Self-study: an antibody on a charged patch with a tryptophan at its center

How can an antibody cover a surface that carries both charges and also exposes a large aromatic ring? That is the problem posed here by an ACT domain-containing protein from Aliidongia. On the target, the acids E86 and E90 share a helical face with the bases R93 and R44, and a strand offers E99 beside R100. Between them, a loop presents W96, flanked by backbone that can hydrogen bond. A binder has to match each charge with its opposite, cover the tryptophan, and satisfy the exposed backbone.

Every structure and outcome below is computed, not measured: plausible, but untested in the laboratory. HC and LC mark the antibody's heavy and light chains, and residues are counted sequentially along each chain, not by an antibody numbering scheme. Each trial makes one or more swaps in the working design, the best found so far.

Target sequence: MSTDTVRLDADRVALLEQAQLEQTQTVTACFAVRAAADPGSLPRILELFAKRGLVPSSVQARLTGGAESALSVDLQVGGMEPALVEVVAESLRQIWVVERVLTAEVLPARVA

Starting antibody, the first working design: VH: EVQLQQSGPVLVKPGASVKISCKASGYTFTYYQMHWVRQSNGKSLEWIGRIEPEDGKASYKHNFKDKASLTVDKSSSTAYMELHSLTSEDSAVYYCARKPLRYWGQGTTLTVSS VL: QAVVTQESALTTSPGETVTLTCRSSTGAVAHGYEFNWVQEKPDHLFTGLIAGTSYRSPGVPARFSGSLIGDKAALTITGAQTEDEAIYFCALGPQSLPVFGGGTKLTVL

Predicted structure:
Amino acid sequence: MSTDTVRLDADRVALLEQAQLEQTQTVTACFAVRAAADPGSLPRILELFAKRGLVPSSVQARLTGGAESALSVDLQVGGMEPALVEVVAESLRQIWVVERVLTAEVLPARVA
Amino acid sequence: EVQLQQSGPVLVKPGASVKISCKASGYTFTYYQMHWVRQSNGKSLEWIGRIEPEDGKASYKHNFKDKASLTVDKSSSTAYMELHSLTSEDSAVYYCARKPLRYWGQGTTLTVSS
Amino acid sequence: QAVVTQESALTTSPGETVTLTCRSSTGAVAHGYEFNWVQEKPDHLFTGLIAGTSYRSPGVPARFSGSLIGDKAALTITGAQTEDEAIYFCALGPQSLPVFGGGTKLTVL
């Protein structure tokens, strides 16, 4: 009947670990972008990373067919602070030809 | 077929607030930003703001940030704009439009009259 | 803040090619800079025609095309039809905030 006491100790440890991760650790961010098939779409998307001094570790773009042609762009960017990931995602969503942006984050393994 | 159906015309007195709806159909509501634009008599279109339906985050043109509040109801695929502290200069036709402004609602005429 | 300038009115005839232009007060349109073209028909009927620079929305007739000509965005109607009589708005893309031009009234006699 003391699970609440154990949770309080674990909660304090988790808060400390989270603070240390935010100070010392970055993430690999994955951006999945769907845009209109316009000649300006890919350059506009990439410029947002360049303006922030970010070099994607990979960029994959392909045209997808169907009733409405679209450009699918998948980017991976290493070394991002977690707070910056959402800032970049919101900037991408402001581009007219960008229809949708999904994000995912992969934390590096903690140093043993 | 993509359709954006807006609520009907509104006549109010200065100082009132109104809420305009925009019901979306024919596409996945959460996949596209909704934009709001107004057209005043004899003037060009003015962009008011946009909202991400997935998380409800909105952004506004500076002069509308205290005038307009954008929300969505994902379960009904409906976007809303509430306009506050209305004056006669807010009389216009208000539109919702799906990014990148391909599909527009039919417009909602707002008349603010003393 | 940017001012987007369009011709106030143009007149054409069925079958002719007409070009509407749109420029920004902040300078030349560069590649990757976006203009949207929107058509307003009577009774507040708005539809988007062109997104980005030249992307024609699906279902928009092929006679509508978007391009860059010099420092301006352009909407060209190749073989204008009577139903193309409308007001055409240009919108500056999202450098910071969308900005609309004053609209061009196209008359097709």

Trial 1. HC D55 sits in CDR-H2. What happens if its acid becomes a base, HC D55K?

Result: predicted binding is essentially unchanged, and the working design stays as it is. D55 lies close to the target's E86 and E90, like charge near like charge, while K55 forms a salt bridge with E86. However, HC K57 loses its own salt bridge with E86, and HC R50 and E52 lose their packing on Q94 and R93. The new ion pair probably does little more than replace the old one.

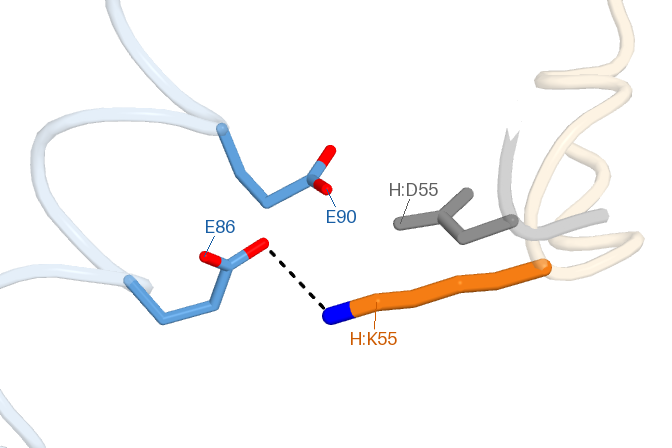
HC D55K, with the old side chain in gray, the new one in orange, and the target's E86 and E90 in blue. Only one of the repeated predictions is pictured each time, with dashes for its possible hydrogen bonds; the text counts only contacts that most of the models share.

Trial 2. One swap falls in CDR-H1 and one in CDR-L3: HC Q33Y/LC P94I. How does the pair fare?

Result: it ranks lower and is not kept. The Q33 side chain hydrogen bonds to the backbone of the target's R93, whereas LC P94 has no steady contact to lose. The model cannot place either new side chain with confidence, so the contacts offer little explanation. Tyrosine's extra bulk at position 33 may be hard to fit, but the two swaps are not separated.

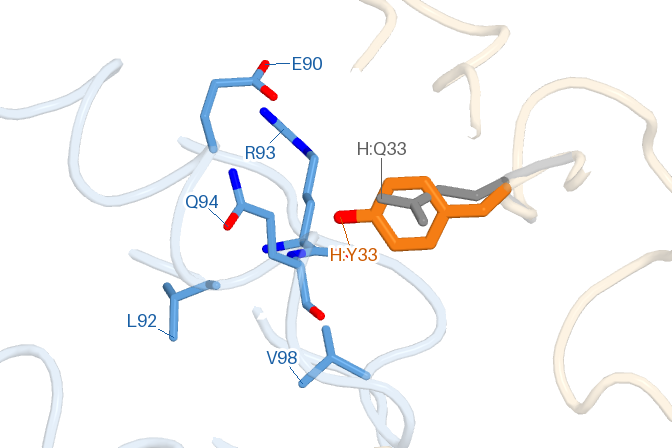
HC Q33Y laid onto the earlier design's pose, with the target's E90, L92, R93, Q94 and V98.

Trial 3. Two light-chain loops change together: LC P58I in CDR-L2 and LC L92F in CDR-L3. Does more hydrophobic bulk help?

Result: predicted affinity decreases, and both swaps are dropped. P58 rests against the target's E68, and L92 makes no steady contact. Neither replacement settles into a reliable position, so the cause stays open. One possibility is that a larger greasy side chain gains little beside an acid such as E68.

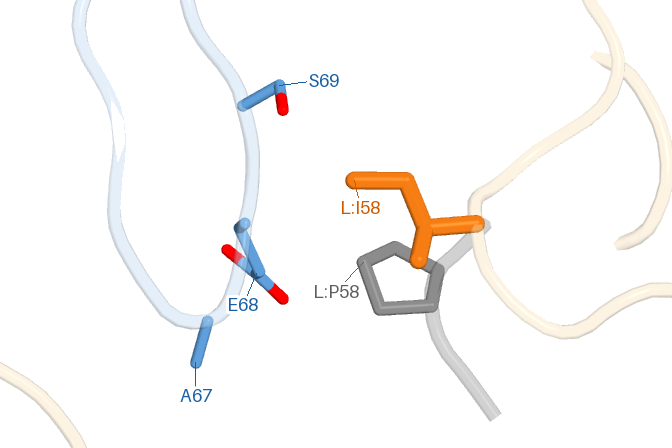
LC P58I near the target's A67, E68 and S69.

Trial 4. HC P100 is in CDR-H3. What does a polar amide do in its place, HC P100N?

Result: the predicted effect is negative, and proline stays. P100 lies against the target's W96, while N100 has no dependable modelled position. This swap was made alone, so the loss belongs to it. A likely reason is that a polar side chain covers an aromatic ring less well than proline's nonpolar one.

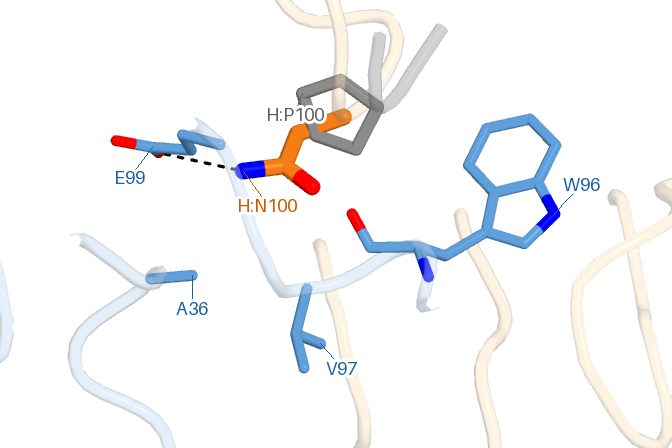
HC P100N near the target's A36, W96, V97 and E99.

Trial 5. LC G93, in CDR-L3, has no side chain. What does a single methyl group do, LC G93A?

Result: the design ranks higher, and A93 joins the working design. Glycine makes only slight contact with the target's W96; alanine packs against it. The whole pose also shifts. HC Y31 now reaches L102, Y32 reaches R100 and P100 reaches E99, while HC R50 and E52 give up contacts with Q94 and R93, and HC D55 moves away from E90. The small nonpolar addition seems to suit the tryptophan, although the shift may matter as much.

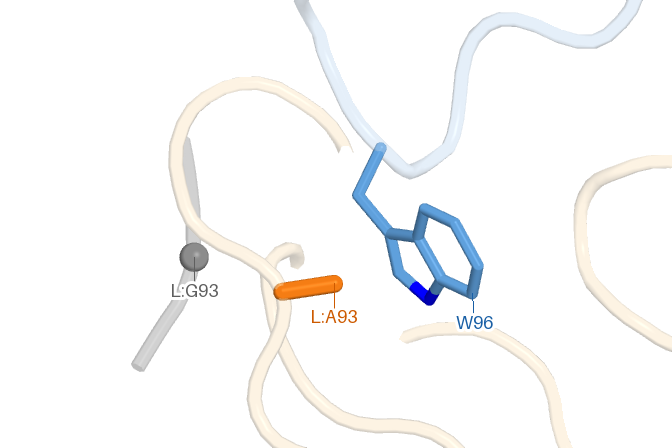
LC G93A beside the target's W96.

Trial 6. Two neighboring CDR-H1 tyrosines change: HC Y31D/Y32F. Can an acid here make use of the target's arginines?

Result: predicted binding is reduced, and both tyrosines stay. D31 does form a salt bridge with R100, and its backbone hydrogen bonds to R34, but the contact Y31 had with L102 is gone. F32 keeps its packing on E99 and loses R100. LC E34 even gains a salt bridge with R44. The added ion pairs apparently do not repay what was lost, though the trial cannot say which swap costs more.

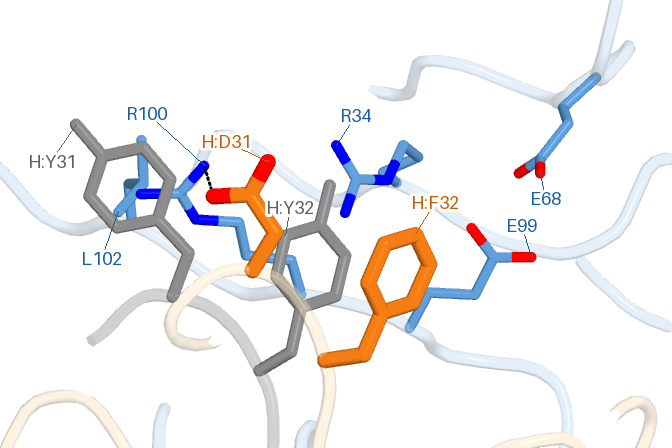
HC Y31D/Y32F near the target's R34, E68, E99, R100 and L102.

Trial 7. Here one hydroxyl leaves and another arrives: HC Y103F in CDR-H3 and LC A93S in CDR-L3. Is it an even trade?

Result: the pair ranks lower, and neither swap is kept. Y103 hydrogen bonds to the target's E68, and F103, with no hydroxyl, makes no steady contact. S93 still packs on W96, as alanine did. LC E34 gains contacts with I95 and W96, but HC Y31, Y32 and P100 lose theirs with L102, R100 and W96. The missing hydrogen bond is a plausible contributor, not a proven one.

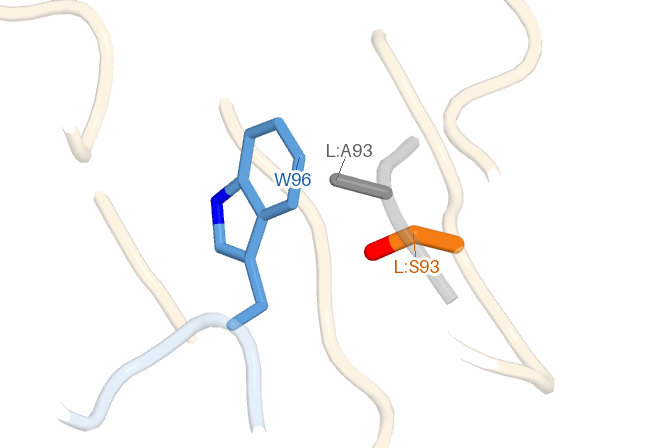
LC A93S beside the target's W96.

Trial 8. HC Y31F removes a hydroxyl in CDR-H1, while LC S54H enlarges a side chain in CDR-L2. What is the combined effect?

Result: predicted affinity decreases, and the working design is unchanged. The swapped positions look sound: F31 still packs on the target's R100 and L102, and H54 keeps the backbone hydrogen bond to D38 while adding contact with P39. The losses are next door, where HC Y32 leaves R100 and HC Q33 loses its bond to the backbone of R93. Why this happens is not clear from the contacts.

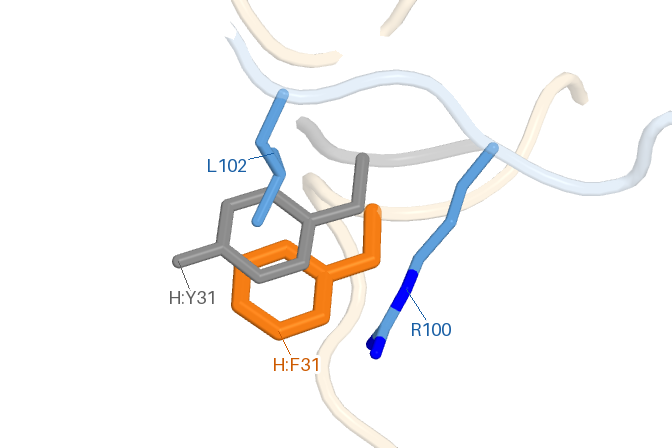
HC Y31F near the target's R100 and L102.

Trial 9. LC F35L trims an aromatic in CDR-L1, and LC S96R puts a long base in CDR-L3. How does the pair do?

Result: the predicted effect is negative, and both original residues stay. Position 35 grazes the target's W96 either way. S96 changes much more: its side chain bonds to the backbone of R93 and Q94, its backbone bonds to that of Q94, and it packs on Q94 and W96. R96 keeps only the packing on Q94. A new salt bridge from LC E34 to R44 does not rescue the design. Arginine is probably too large to take over serine's compact role.

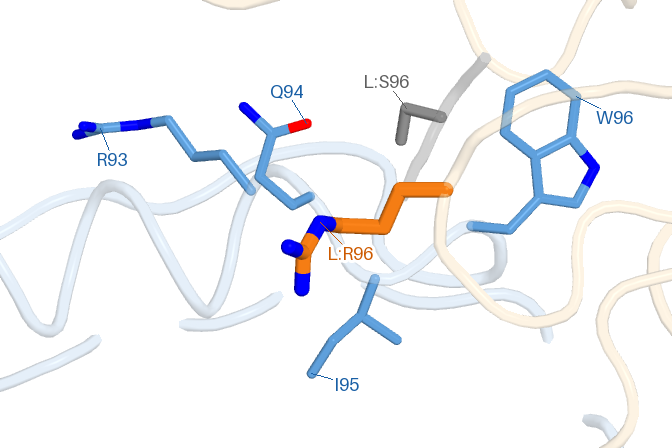
LC S96R near the target's R93, Q94, I95 and W96.

Trial 10. Two heavy-chain residues change at once: HC Q33M in CDR-H1 and HC K99H in CDR-H3. What follows?

Result: the design ranks far higher, and both swaps are carried forward. Q33 bonded to the backbone of the target's R93; M33 instead packs on R93 and E99 and pairs backbone to backbone with E99. K99 bonded to the backbone of R93, I95 and V98 and packed on W96. H99 bonds to the backbone of W96 and V98 and packs on W96 and E99. The pose shifts again: HC T28 now bonds to E68 and T30 to the backbone of R100, while Y31 and Y32 leave R100. An aromatic histidine may suit the tryptophan well, but the two swaps cannot be ranked against each other.

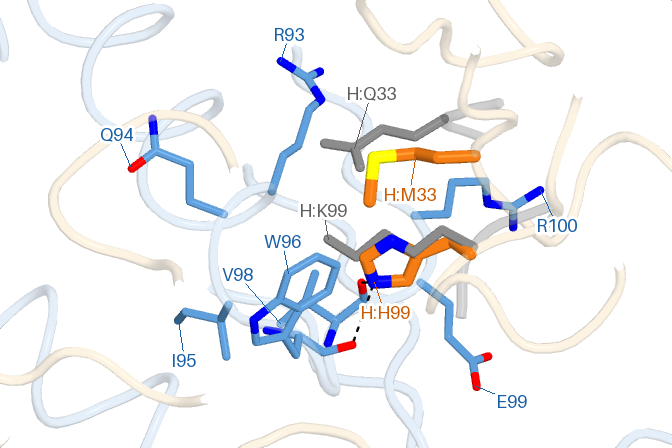
HC Q33M/K99H near the target's R93, Q94, I95, W96, V98, E99 and R100.

Trial 11. HC Y32F removes a hydroxyl in CDR-H1, and LC P98T introduces one in CDR-L3. Where does this lead?

Result: predicted binding is improved, and both swaps join the working design. The direct contacts hardly move: F32 still packs on the target's E99, and T98 still packs on W96. Nearby, HC H35 gains contact with W96 as LC A91 loses it. These small changes do not really explain the gain, and it cannot be assigned to either swap.

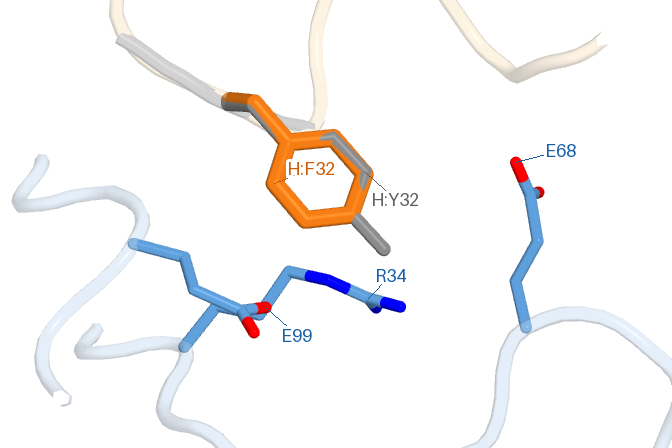
HC Y32F near the target's R34, E68 and E99.

Trial 12. HC H35, in CDR-H1, gives way to a branched aliphatic, HC H35L. What changes?

Result: the variant ranks lower, and histidine stays. H35 packs on the target's W96, which L35 only grazes. HC H99 also loses its contact with E99, and HC R50 ends up near the like-charged R93. Since this swap stands alone, the loss is its own; leucine probably lacks the flat aromatic surface that suits tryptophan.

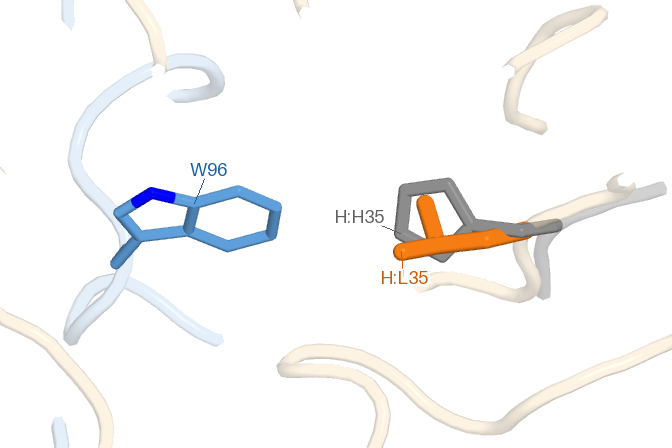
HC H35L beside the target's W96.

Trial 13. Does position 32 in CDR-H1 need a ring? HC F32M puts a flexible, nonpolar chain there.

Result: there is no real change in the prediction, so F32 is kept. Both side chains pack on the target's E99. Nonpolar character may matter more here than aromaticity.

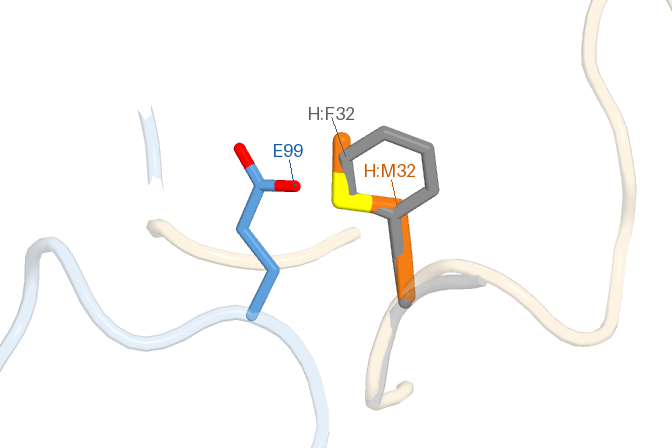
HC F32M beside the target's E99.

Trial 14. Two charges arrive: HC Y31E in CDR-H1 and LC G52R in CDR-L2. Do they find partners?

Result: they do, yet predicted affinity decreases sharply, and both are rejected. Y31 packs on the target's R34 and E68; E31 forms a salt bridge with R34 but no longer touches E68. R52 pairs with D38 while sitting near the like-charged R44. HC T28 loses its hydrogen bonds to E68, and HC H35 loses W96. The new ion pairs probably cannot pay for this disruption, whichever swap causes it.

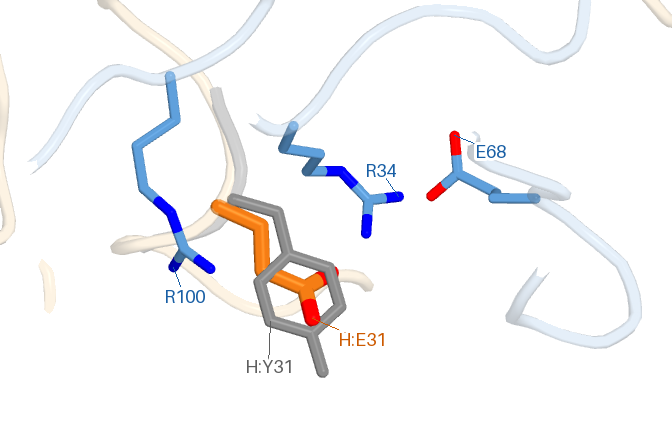
HC Y31E near the target's R34, E68 and R100.

Trial 15. An acid enters CDR-H1 as another leaves CDR-H2: HC F32E/E54P. What is the outcome?

Result: the design ranks far lower, and neither swap is kept. E32 sits against the target's E99, acid beside acid. E54 had a salt bridge with R100 and packed on L102; P54 keeps only the packing. Both changes look unfavorable on charge grounds, but their shares are unknown.

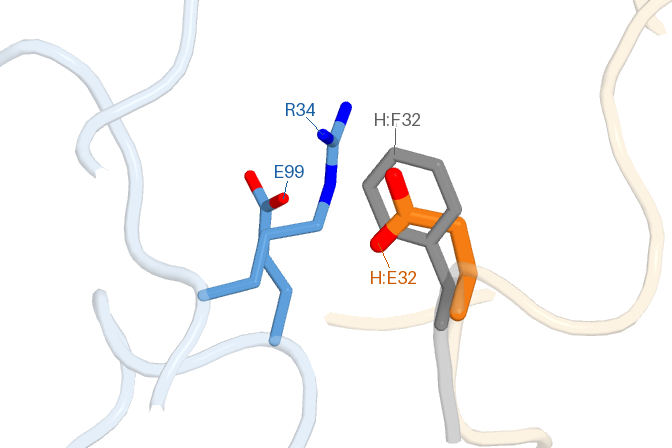
HC F32E near the target's R34 and E99.

The best design overall is therefore the one reached in trial 11, with HC Y32F/Q33M/K99H and LC G93A/P98T. It is predicted to bind far better than the start.

Final antibody: VH: EVQLQQSGPVLVKPGASVKISCKASGYTFTYFMMHWVRQSNGKSLEWIGRIEPEDGKASYKHNFKDKASLTVDKSSSTAYMELHSLTSEDSAVYYCARHPLRYWGQGTTLTVSS VL: QAVVTQESALTTSPGETVTLTCRSSTGAVAHGYEFNWVQEKPDHLFTGLIAGTSYRSPGVPARFSGSLIGDKAALTITGAQTEDEAIYFCALAPQSLTVFGGGTKLTVL

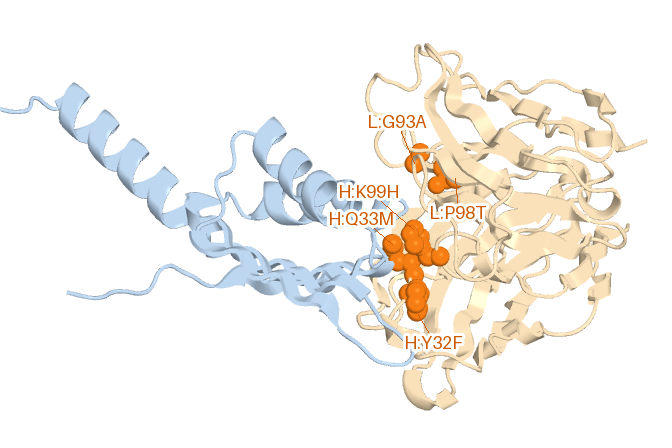
The whole final complex, target in pale blue and binder in pale orange, with the side chains that differ from the start as orange spheres.

What does this target want from a binder? The predictions favor a snug, largely nonpolar or aromatic cover over W96, supplied by HC H35, H99, P100 and L101 with LC N36 and T98. Leucine at HC 35 and asparagine at HC 100 each weaken it when tried alone. A small side chain at LC 93 is favored over none.

Around that center, charges need opposites: HC K57 for E86, HC R50 for E90, HC E52 for R93, HC E54 for R100 and LC E34 for R44. A new salt bridge is no guarantee, as HC D55K shows. At HC 32, facing E99, phenylalanine and methionine serve equally well, and an acid is best avoided. HC M33 and H99 look valuable as a pair, and serine at LC 96 appears better than arginine. At HC 31, tyrosine outlasts aspartate, phenylalanine and glutamate, but each was tried with another swap, so that preference remains tentative.